Changing a minibinder's interface with a bacterial acetyltransferase

The target was a bacterial acetyltransferase, or possibly one domain of it: MDIAFKIADYSDIEILVQLIREFHEIEHLPFDESKIRPLLAKIMRENSLGQVWLIQDSGEAIAQSTPPTVLGYIVLTFGYSLEFLGRDAFIDELYIRESHRGQGVGTRALQFVQQVCPSLGIQALHLEVARKNTAAKRLYRKVGFEDHDRYLMTQWMAT

The starting binder had 86 residues: MKEMLDSLAEFLQNAKEAAEEGYDRLELALAIRYQLRQMLREMEKEGNYDPELYERAKSVLSEAEELVKRLRARRRARRRRARAGQ

Predicted starting complex, target first:
């Protein structure tokens, strides 16, 4: 399998919406297509907000002159932090389709993100991982993430 | 398309500078090369492309190819040195 990372553009919105639906269903996250589409478009238009990549298998597609198989996607969102003394980034979403898990795609995706962050001026890279997901936590620690001794707490704001 | 090429060229320049400082940005270099190959394929398929943009994309791709070649060679040399140092 020949893993490749592609900066997503407007032509990729349909496949991204499908992938996000899959991921949100698996993780029991809310999904509202009418809100997700304009959010994706905004991130693609405004480089200061974040960046979206597709993860593709390029080997067979090139040889057969067919569209690349899509393996998943990555969404980074950017912040500006006094605590981390500059621009930081959150791995907002990292999803590998179930049929392609266990083949090192997740590790390659993390390596790619770590290599692209300096070029984006990112000083710190953040993520969240479910407490029960011990395999993911082991991977993240192995590649250099450190646990925070703090809670992340959320309040939904009335709109 | 010009905005995408500008972005890829900037990423490539950053990866080349990092390589001179000893950092390994192979995954980024591979991604840049991949996207440039796709971009050139689309231009050739359309047949109606800006010749200057096309030539610039080919030039940036050539630089990306050289960087990938250099970084792979460095990884091979580091692996040989690590084995000899055991």
């Amino acid at each position: 399998m020949d893993i490749a990372f592609k900066i997503a553009d407007y032509s990729d919105i349909e496949i991204l919406v499908q992938l996000i639906r899959e991921f949100h269903e698996i993780e029991h996250l809310p999904f509202d297509e009418s809100k997700i589409r304009p959010l994706l478009a905004k991130i693609m238009r405004e480089n200061s907000l974040g960046q979206v990549w597709l993860i593709q298998d390029s080997g067979e597609a090139i040889a057969q002159s067919t569209p690349p198989t899509v393996l998943g996607y990555i969404v980074l969102t950017f912040g500006y932090s006094l605590e981390f003394l500059g621009r930081d980034a959150f791995i907002d979403e990292l999803y590998i389709r179930e049929s392609h898990r266990g083949q090192g795609v997740g590790t390659r995706a993390l390596q790619f993100v770590q290599q692209v962050c300096p070029s984006l001026g990112i000083q710190a890279l953040h993520l969240e991982v479910a407490r029960k997901n011990t395999a993911a936590k082991r991977l993240y620690r192995k590649v250099g993430f450190e646990d925070h001794d703090r809670y992340l707490m959320t309040q939904w704001m009335a709109t | 398309m010009k905005e995408m090429l500008d972005s890829l060229a900037e990423f490539l320049q950053n990866a080349k500078e990092a390589a001179e400082e000893g950092y390994d940005r192979l995954e980024l270099a591979l991604a840049i090369r991949y996207q440039l190959r796709q971009m050139l394929r689309e231009m050739e398929k359309e047949g109606n492309y800006d010749p200057e943009l096309y030539e610039r994309a080919k030039s940036v791709l050539s630089e990306a190819e050289e960087l990938v070649k250099r970084l792979r060679a460095r990884r091979r040399a580091r692996r040989r040195r690590a084995r000899a140092g055991q």

The site combined a target strand (A4 to I7) with a helical stretch (R108 to L120). The binder's first helix presented M4, F11 and N14, its loop and the start of its second helix met target Q115, and its Y34 and Q35 lay against the strand. Every structure here, and every gain, loss or tie, was computed rather than measured. Each round changed the binder, starting from the running best.

Round 1 tried F11N, replacing a ring that rested on target I7, V116, S119 and L120. Under this variant, interaction with the target was predicted to be strongly disfavoured. No reliable bound arrangement emerged, probably because a small polar amide could not cover that largely hydrophobic patch. The starting design stayed.

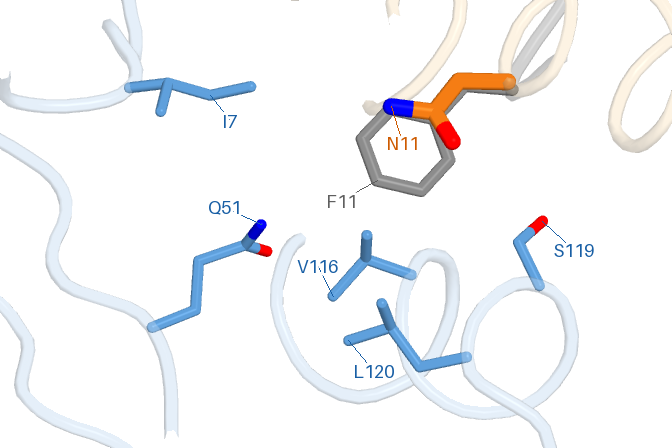
F11N laid onto the earlier design's pose, with the old side chain gray, the new one orange, and target I7, Q51, V116, S119 and L120 blue. Here and below, any dashes link polar atoms that lie close in one sampled model; the discussion ignores those that don't recur across predictions.

Round 2 tried R25Q in the loop, where the arginine leaned on target Q115. Once this change was made, the modelled interaction was greatly strengthened, giving a new running best. The glutamine hydrogen-bonded to target S119 and the Q115 backbone, while binder D24 bonded to Q115 and binder Y23 reached target P118. A shorter, neutral amide apparently fitted this end of the target helix better.

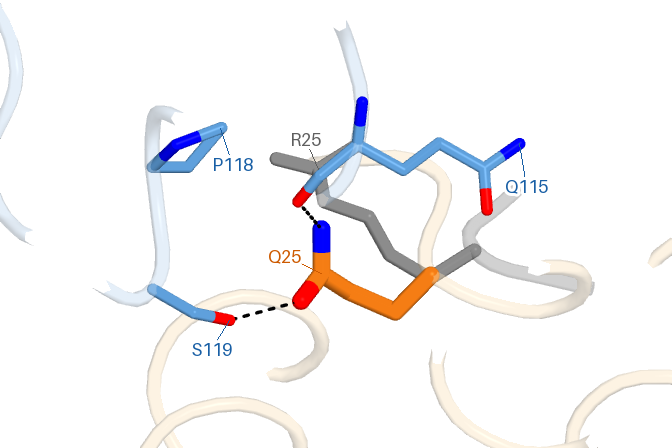
R25Q beside target Q115, P118 and S119.

Round 3 tried F11P/A31E/R41E. F11 covered its patch, now including target Q51, while in the second helix A31 sat against target F5 and F112, and R41 against I62. The bottom line was far poorer predicted binding, and the set was dropped. The binder could not be placed with confidence. Proline may have disrupted the first helix, or glutamate may have been a poor neighbour for the aromatic rings.

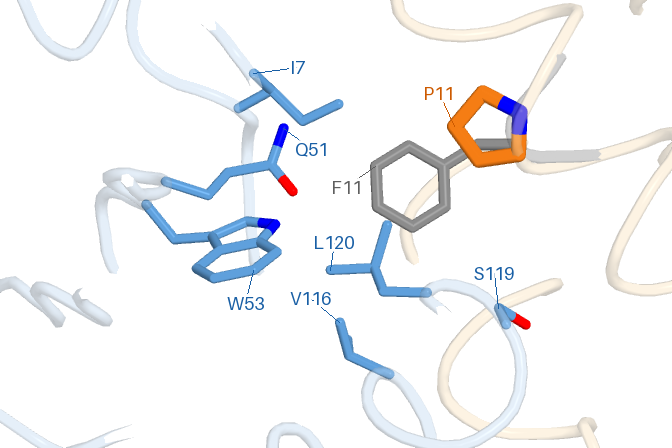
F11P laid onto the earlier pose, near target I7, W53, V116 and L120.

Round 4 tried M4Y/F11L/Q38N. M4 and F11 both touched target I7, and Q38, in the second helix, grazed target I62 and P68. The model suggested that this left affinity lower than before, so the running best stood. Y4 kept the I7 contact and bonded to its backbone, but L11 only brushed the patch and N38 had no lasting partner. Leucine was perhaps too small to replace the ring, though it was not tested alone.

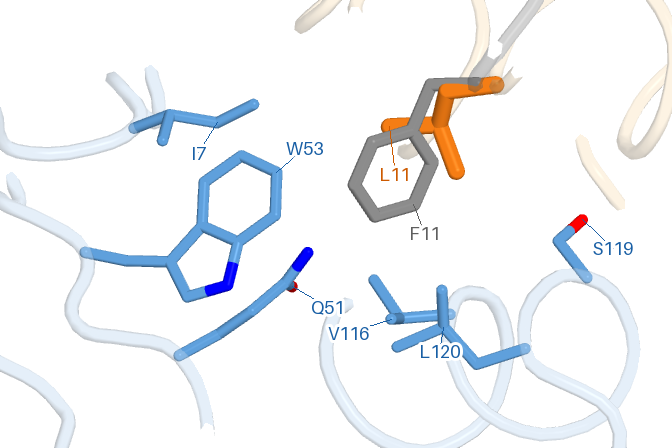
F11L among target I7, W53, V116, S119 and L120.

Round 5 tried Q35N/Q38L/A77E. Q35 lay on target K6 and I7 and bonded to the I7 backbone, Q38 skimmed I62 and P68, and A77, in the third helix, had no steady contact. Under this variant, the computed interaction was favoured, and all three changes were carried forward. N35 bonded to the backbones of both target F5 and I7, L38 settled against K6, and E77 stayed uninvolved. The shorter amide plausibly matched the strand's edge, and leucine the lysine's hydrocarbon stem, but their shares were not separated.

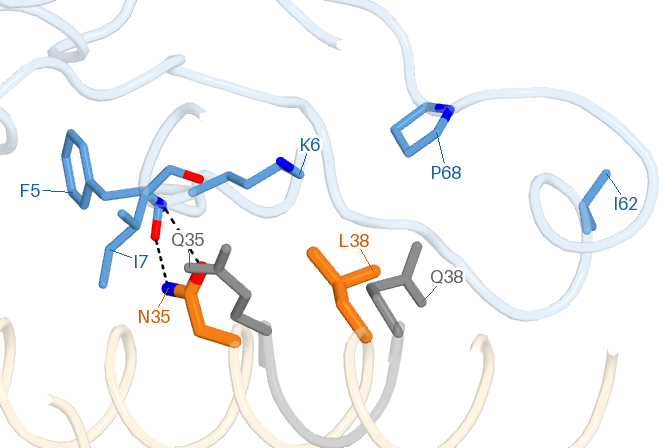
Q35N/Q38L with target F5, K6, I7, I62 and P68.

Round 6 tried S7R/E10Q/Q25S. In the first helix, S7 grazed target N47 and E10 had no stable partner, while Q25 by now only brushed target Q115. Once these changes were made, the predicted interaction stayed about as in the running best, which was retained. R7 hydrogen-bonded to target N47, and S25 remained marginal at Q115. Either the new bond was worth little, or losing the glutamine offset it.

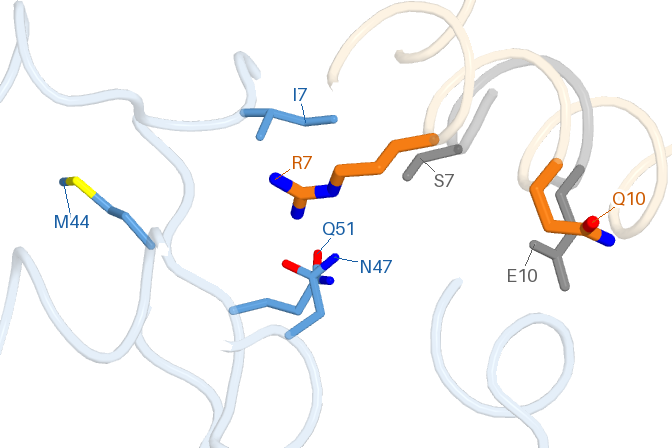
S7R/E10Q near target I7, M44, N47 and Q51.

Round 7 tried E27N/N35Y/L38A, all in the second helix. E27 formed a salt bridge with target R108, lay against Q111, F112 and Q115, and bonded to Q115 through its backbone, while N35 and L38 held the target strand. The predicted bottom line was much poorer binding, and nothing was kept. No dependable complex formed. Losing the charge pair and crowding the strand with tyrosine were both plausible causes.

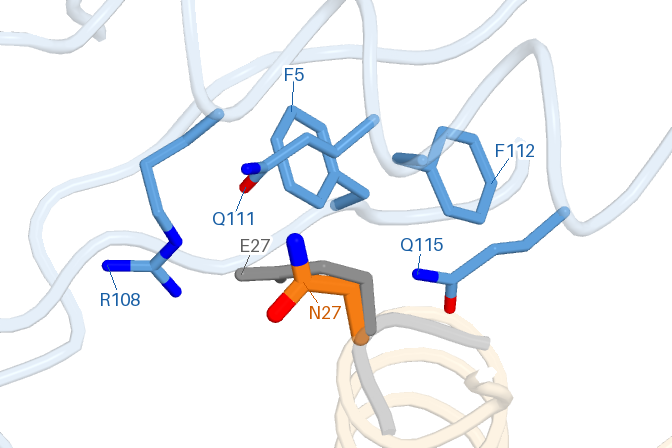
E27N laid onto the earlier pose, with target R108, Q111, F112 and Q115.

Round 8 tried N14S/Q25S/L30Q. N14 rested on target S119 and bonded to its backbone, while Q25 and second-helix L30 lightly touched target Q115 and R108, respectively. The model put affinity far lower than before, and the set was discarded. Both serines merely grazed S119, Q30 found no steady partner, and binder E27 lost its packing against target R108 and Q111. Since Q25S had been tolerated in round 6, suspicion fell on N14S, L30Q or the combination.

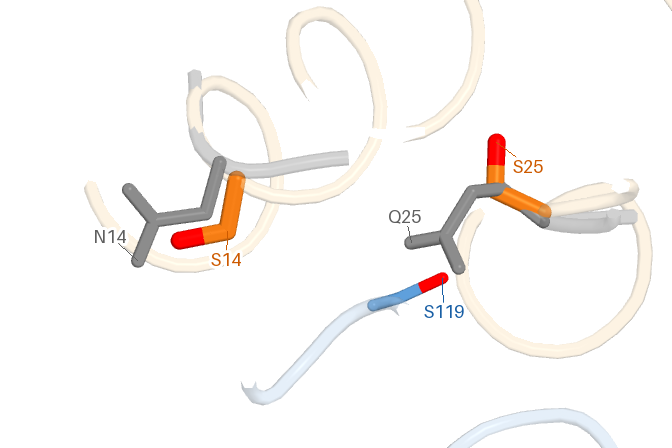
N14S/Q25S near target S119, with the old binder laid onto the new pose.

Round 9 tried N14H alone, replacing the amide bonded to target S119. Under this variant, the interaction was expected to be essentially unaffected, and N14 stayed. Histidine reproduced both the packing and the backbone hydrogen bond, presumably because a ring nitrogen could stand in for the amide as a donor.

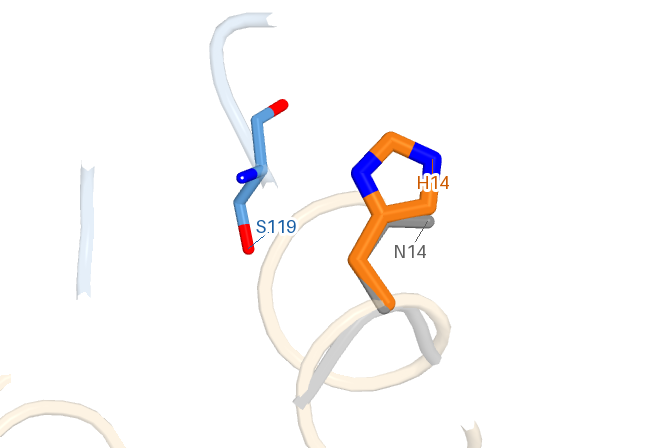
N14H beside target S119.

Round 10 tried E10Q alone, at a position without a lasting target contact. With the change made, the modelled interaction was roughly preserved, and the running best stood. Q10 found no partner either, so this charge seemed unimportant. Binder F11 picked up target I7, Q51 and W53, and binder E27 lost Q111, showing that contacts could shift without moving the outcome.

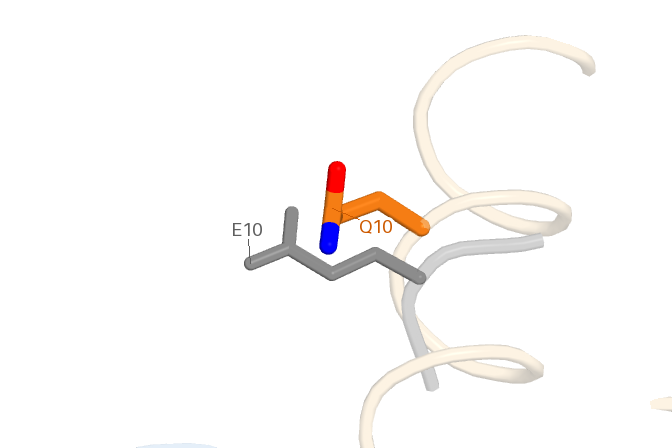
E10Q, with no target residue close enough to be drawn.

Round 11 tried D24Q/Y34F/L38Q. Loop residue D24 brushed target Q115, Y34 lay across target A4, F5, K6 and S58 and bonded to Q56, and L38 touched K6. The computed bottom line was poorer binding, so none was adopted. F34 kept only A4 and K6, whereas Q24 and Q38 touched what their predecessors had. That pointed to the missing tyrosine hydroxyl and its bond to Q56, without isolating it.

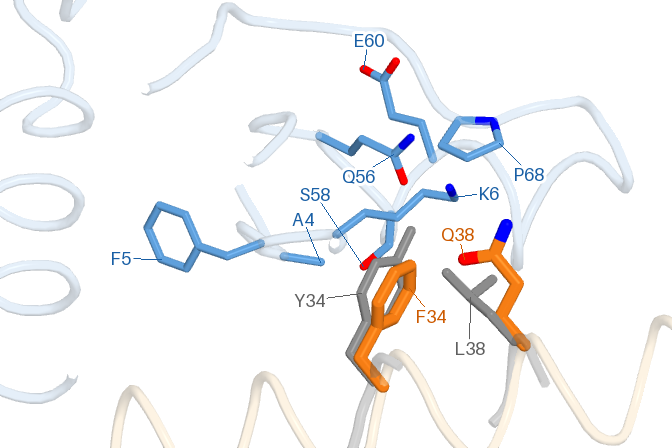
Y34F/L38Q with target A4, F5, K6, Q56 and S58.

Round 12 tried N14V/D24E/L28K. N14 bonded to target S119, and D24 skimmed Q115. L28, early in the second helix, nestled against target Q115 and V116 and bonded to Q115 through its backbone. The model suggested a large fall in affinity, and the running best stayed. No trustworthy placement was found. Lysine may have buried a charge beside V116, and valine's side chain could not hydrogen-bond as asparagine and histidine had.

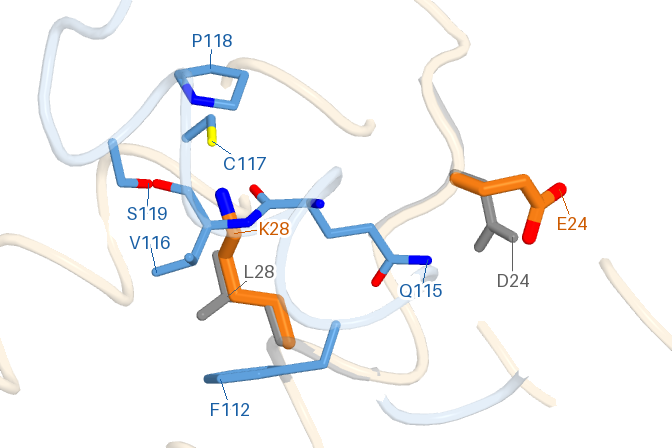
L28K/D24E laid onto the earlier pose, near target F112, Q115, V116, P118 and S119.

Round 13 tried L26M at the start of the second helix, where the binder backbone bonded to target Q115. Under this variant, the predicted interaction was about the same, and L26 remained. Methionine kept that bond, as seemed reasonable for a contact made by the main chain.

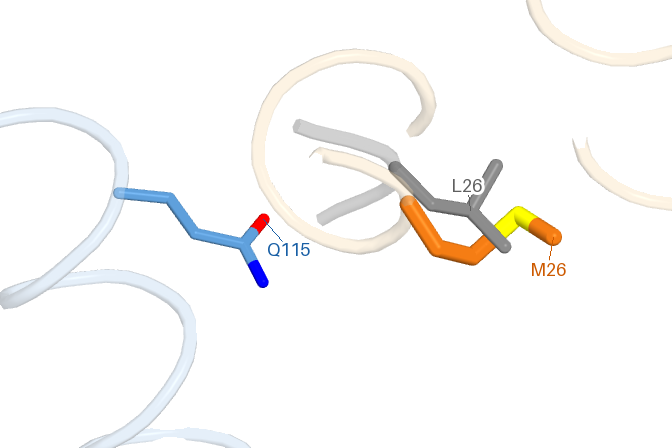
L26M beside target Q115.

Round 14 tried L8W/A31L/L38Y. L8, in the first helix, touched target I7, A31 faced F112, and L38 lay on K6. Once these changes were made, the modelled interaction was severely undermined, and they were dropped. The binder had no convincing position on the target. All three side chains had grown, so crowding was a likely cause, though no single one could be blamed.

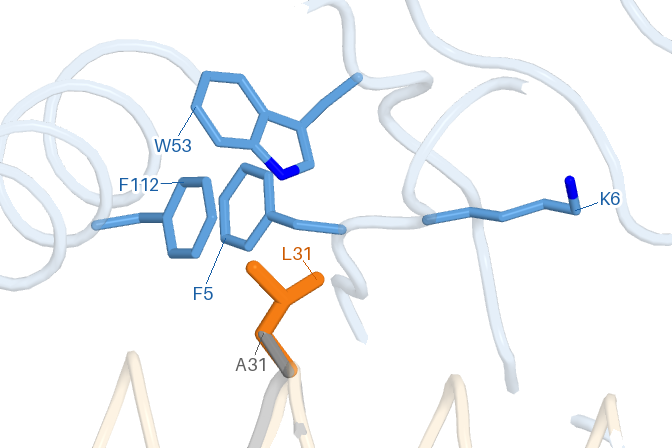
A31L laid onto the earlier pose, with target F5, K6, W53 and F112.

Round 15 tried S7R/E10Q/E20A, all in the first helix. S7 just reached target N47, and neither glutamate had a steady contact. The bottom line was improved predicted binding, and this became the running best. R7 lay against target I7 and N47 and bonded to N47, while Q10 and A20 stayed unengaged. Binder F11 traded target S119 and L120 for W53, and binder Y23 regained P118. Arginine's reach may have helped, but S7R/E10Q had also been in the neutral round 6, so keeping Q25 or adding E20A probably mattered.

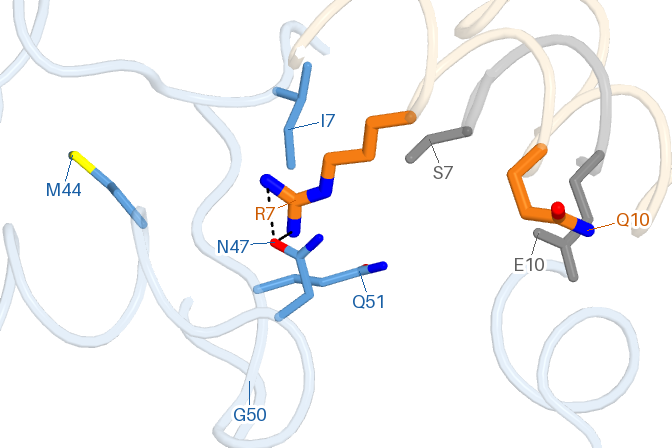
S7R/E10Q with target I7, M44, N47, G50 and Q51.

Round 16 tried Q25E/N35F/R41Q. Q25 bonded to the target backbone at Q115, N35 did so at F5 and I7, and R41 grazed target A61 and I62. The model left affinity far below the running best, which was kept. No reliable complex emerged. Neither charged glutamate nor phenylalanine can donate a side-chain hydrogen bond, which may explain the loss, and the ring may also have crowded the strand.

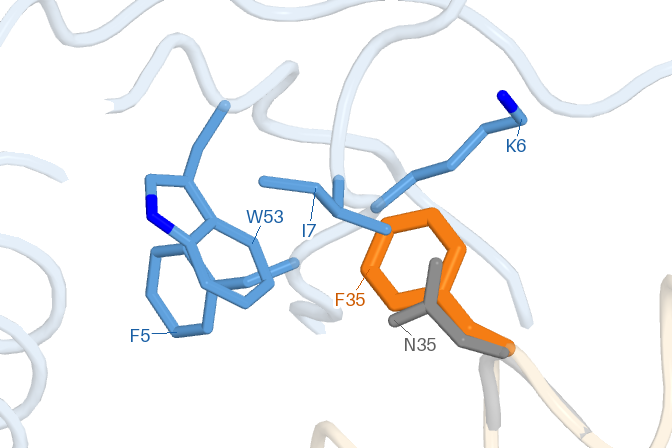
N35F laid onto the earlier pose, beside target F5, K6, I7 and W53.

Round 17 tried L28V/Y34M/R41S. L28 held target Q115 and V116, Y34 covered A4, F5, Q56 and S58, and R41 skimmed A61 and I62. Under this variant, the computed interaction was heavily disfavoured, and the set was dropped. V28 kept its packing but lost the backbone bond to Q115, M34 reached only A4, and S41 had no steady contact. Losing tyrosine's broad ring and hydroxyl probably hurt, and the branched valine may have shifted the start of the helix.

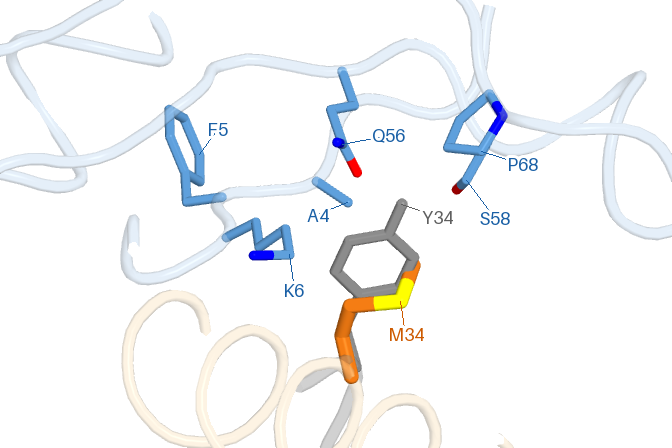
Y34M among target A4, F5, K6, Q56 and S58.

Round 18 tried R7S/Q25R/N35Q, restoring three starting residues. R7 bonded to target N47, Q25 to the Q115 backbone, and N35 to the F5 and I7 backbones. With these changes made, the predicted interaction was weakened, and the running best stood. S7 had no lasting contact, R25 only leaned on Q115, and Q35 bonded to I7 but not F5. This fitted the idea that those hydrogen bonds had helped as a group.

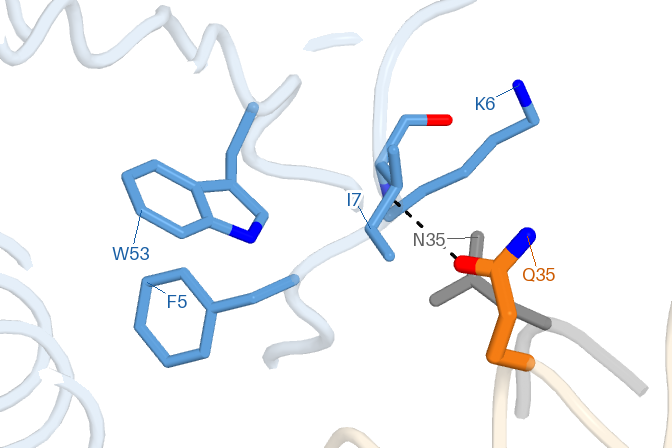
N35Q beside target F5, K6, I7 and W53.

The overall best came from round 15 and carried S7R/E10Q/E20A/R25Q/Q35N/Q38L/A77E. It was predicted to bind far better than the start, with a confidently modelled interface: MKEMLDRLAQFLQNAKEAAAEGYDQLELALAIRYNLRLMLREMEKEGNYDPELYERAKSVLSEAEELVKRLRARRRERRRRARAGQ

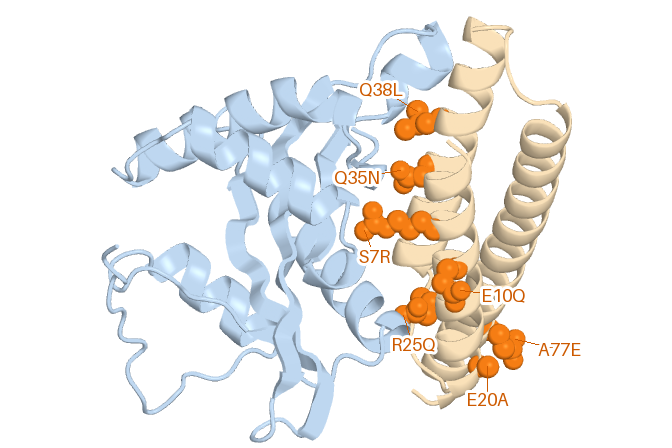
The whole final complex, with the target pale blue, the binder pale orange, and side chains that differ from the start as orange spheres.

Along the target helix, the predictions favoured a binder with glutamine at 25 bonding to the Q115 backbone, the only gain traced to a single change. They also favoured keeping the main chain of binder positions 26 to 28 bonded to target Q115, and a large aromatic side chain at 11 near target I7 and W53. Mostly on the weaker evidence of combined changes, they favoured glutamate at 27 opposite target R108, leucine at 28 against V116, and a donor such as asparagine or histidine at 14 for S119.

Around the target strand, again judging from combinations, the predictions favoured asparagine at binder position 35 for the target F5 and I7 backbones, tyrosine at 34 with its hydroxyl on Q56, and a small alanine at 31 against F112. Leucine at 38 on target K6 and arginine at 7 on N47 were plausible extras, while E10Q and L26M made little difference. The changes to avoid, as far as the predictions went, were those found in the losing variants: removing the ring at 11 or the hydroxyl at 34, putting charge at 28 or 31, and adding bulk at 31 or 35.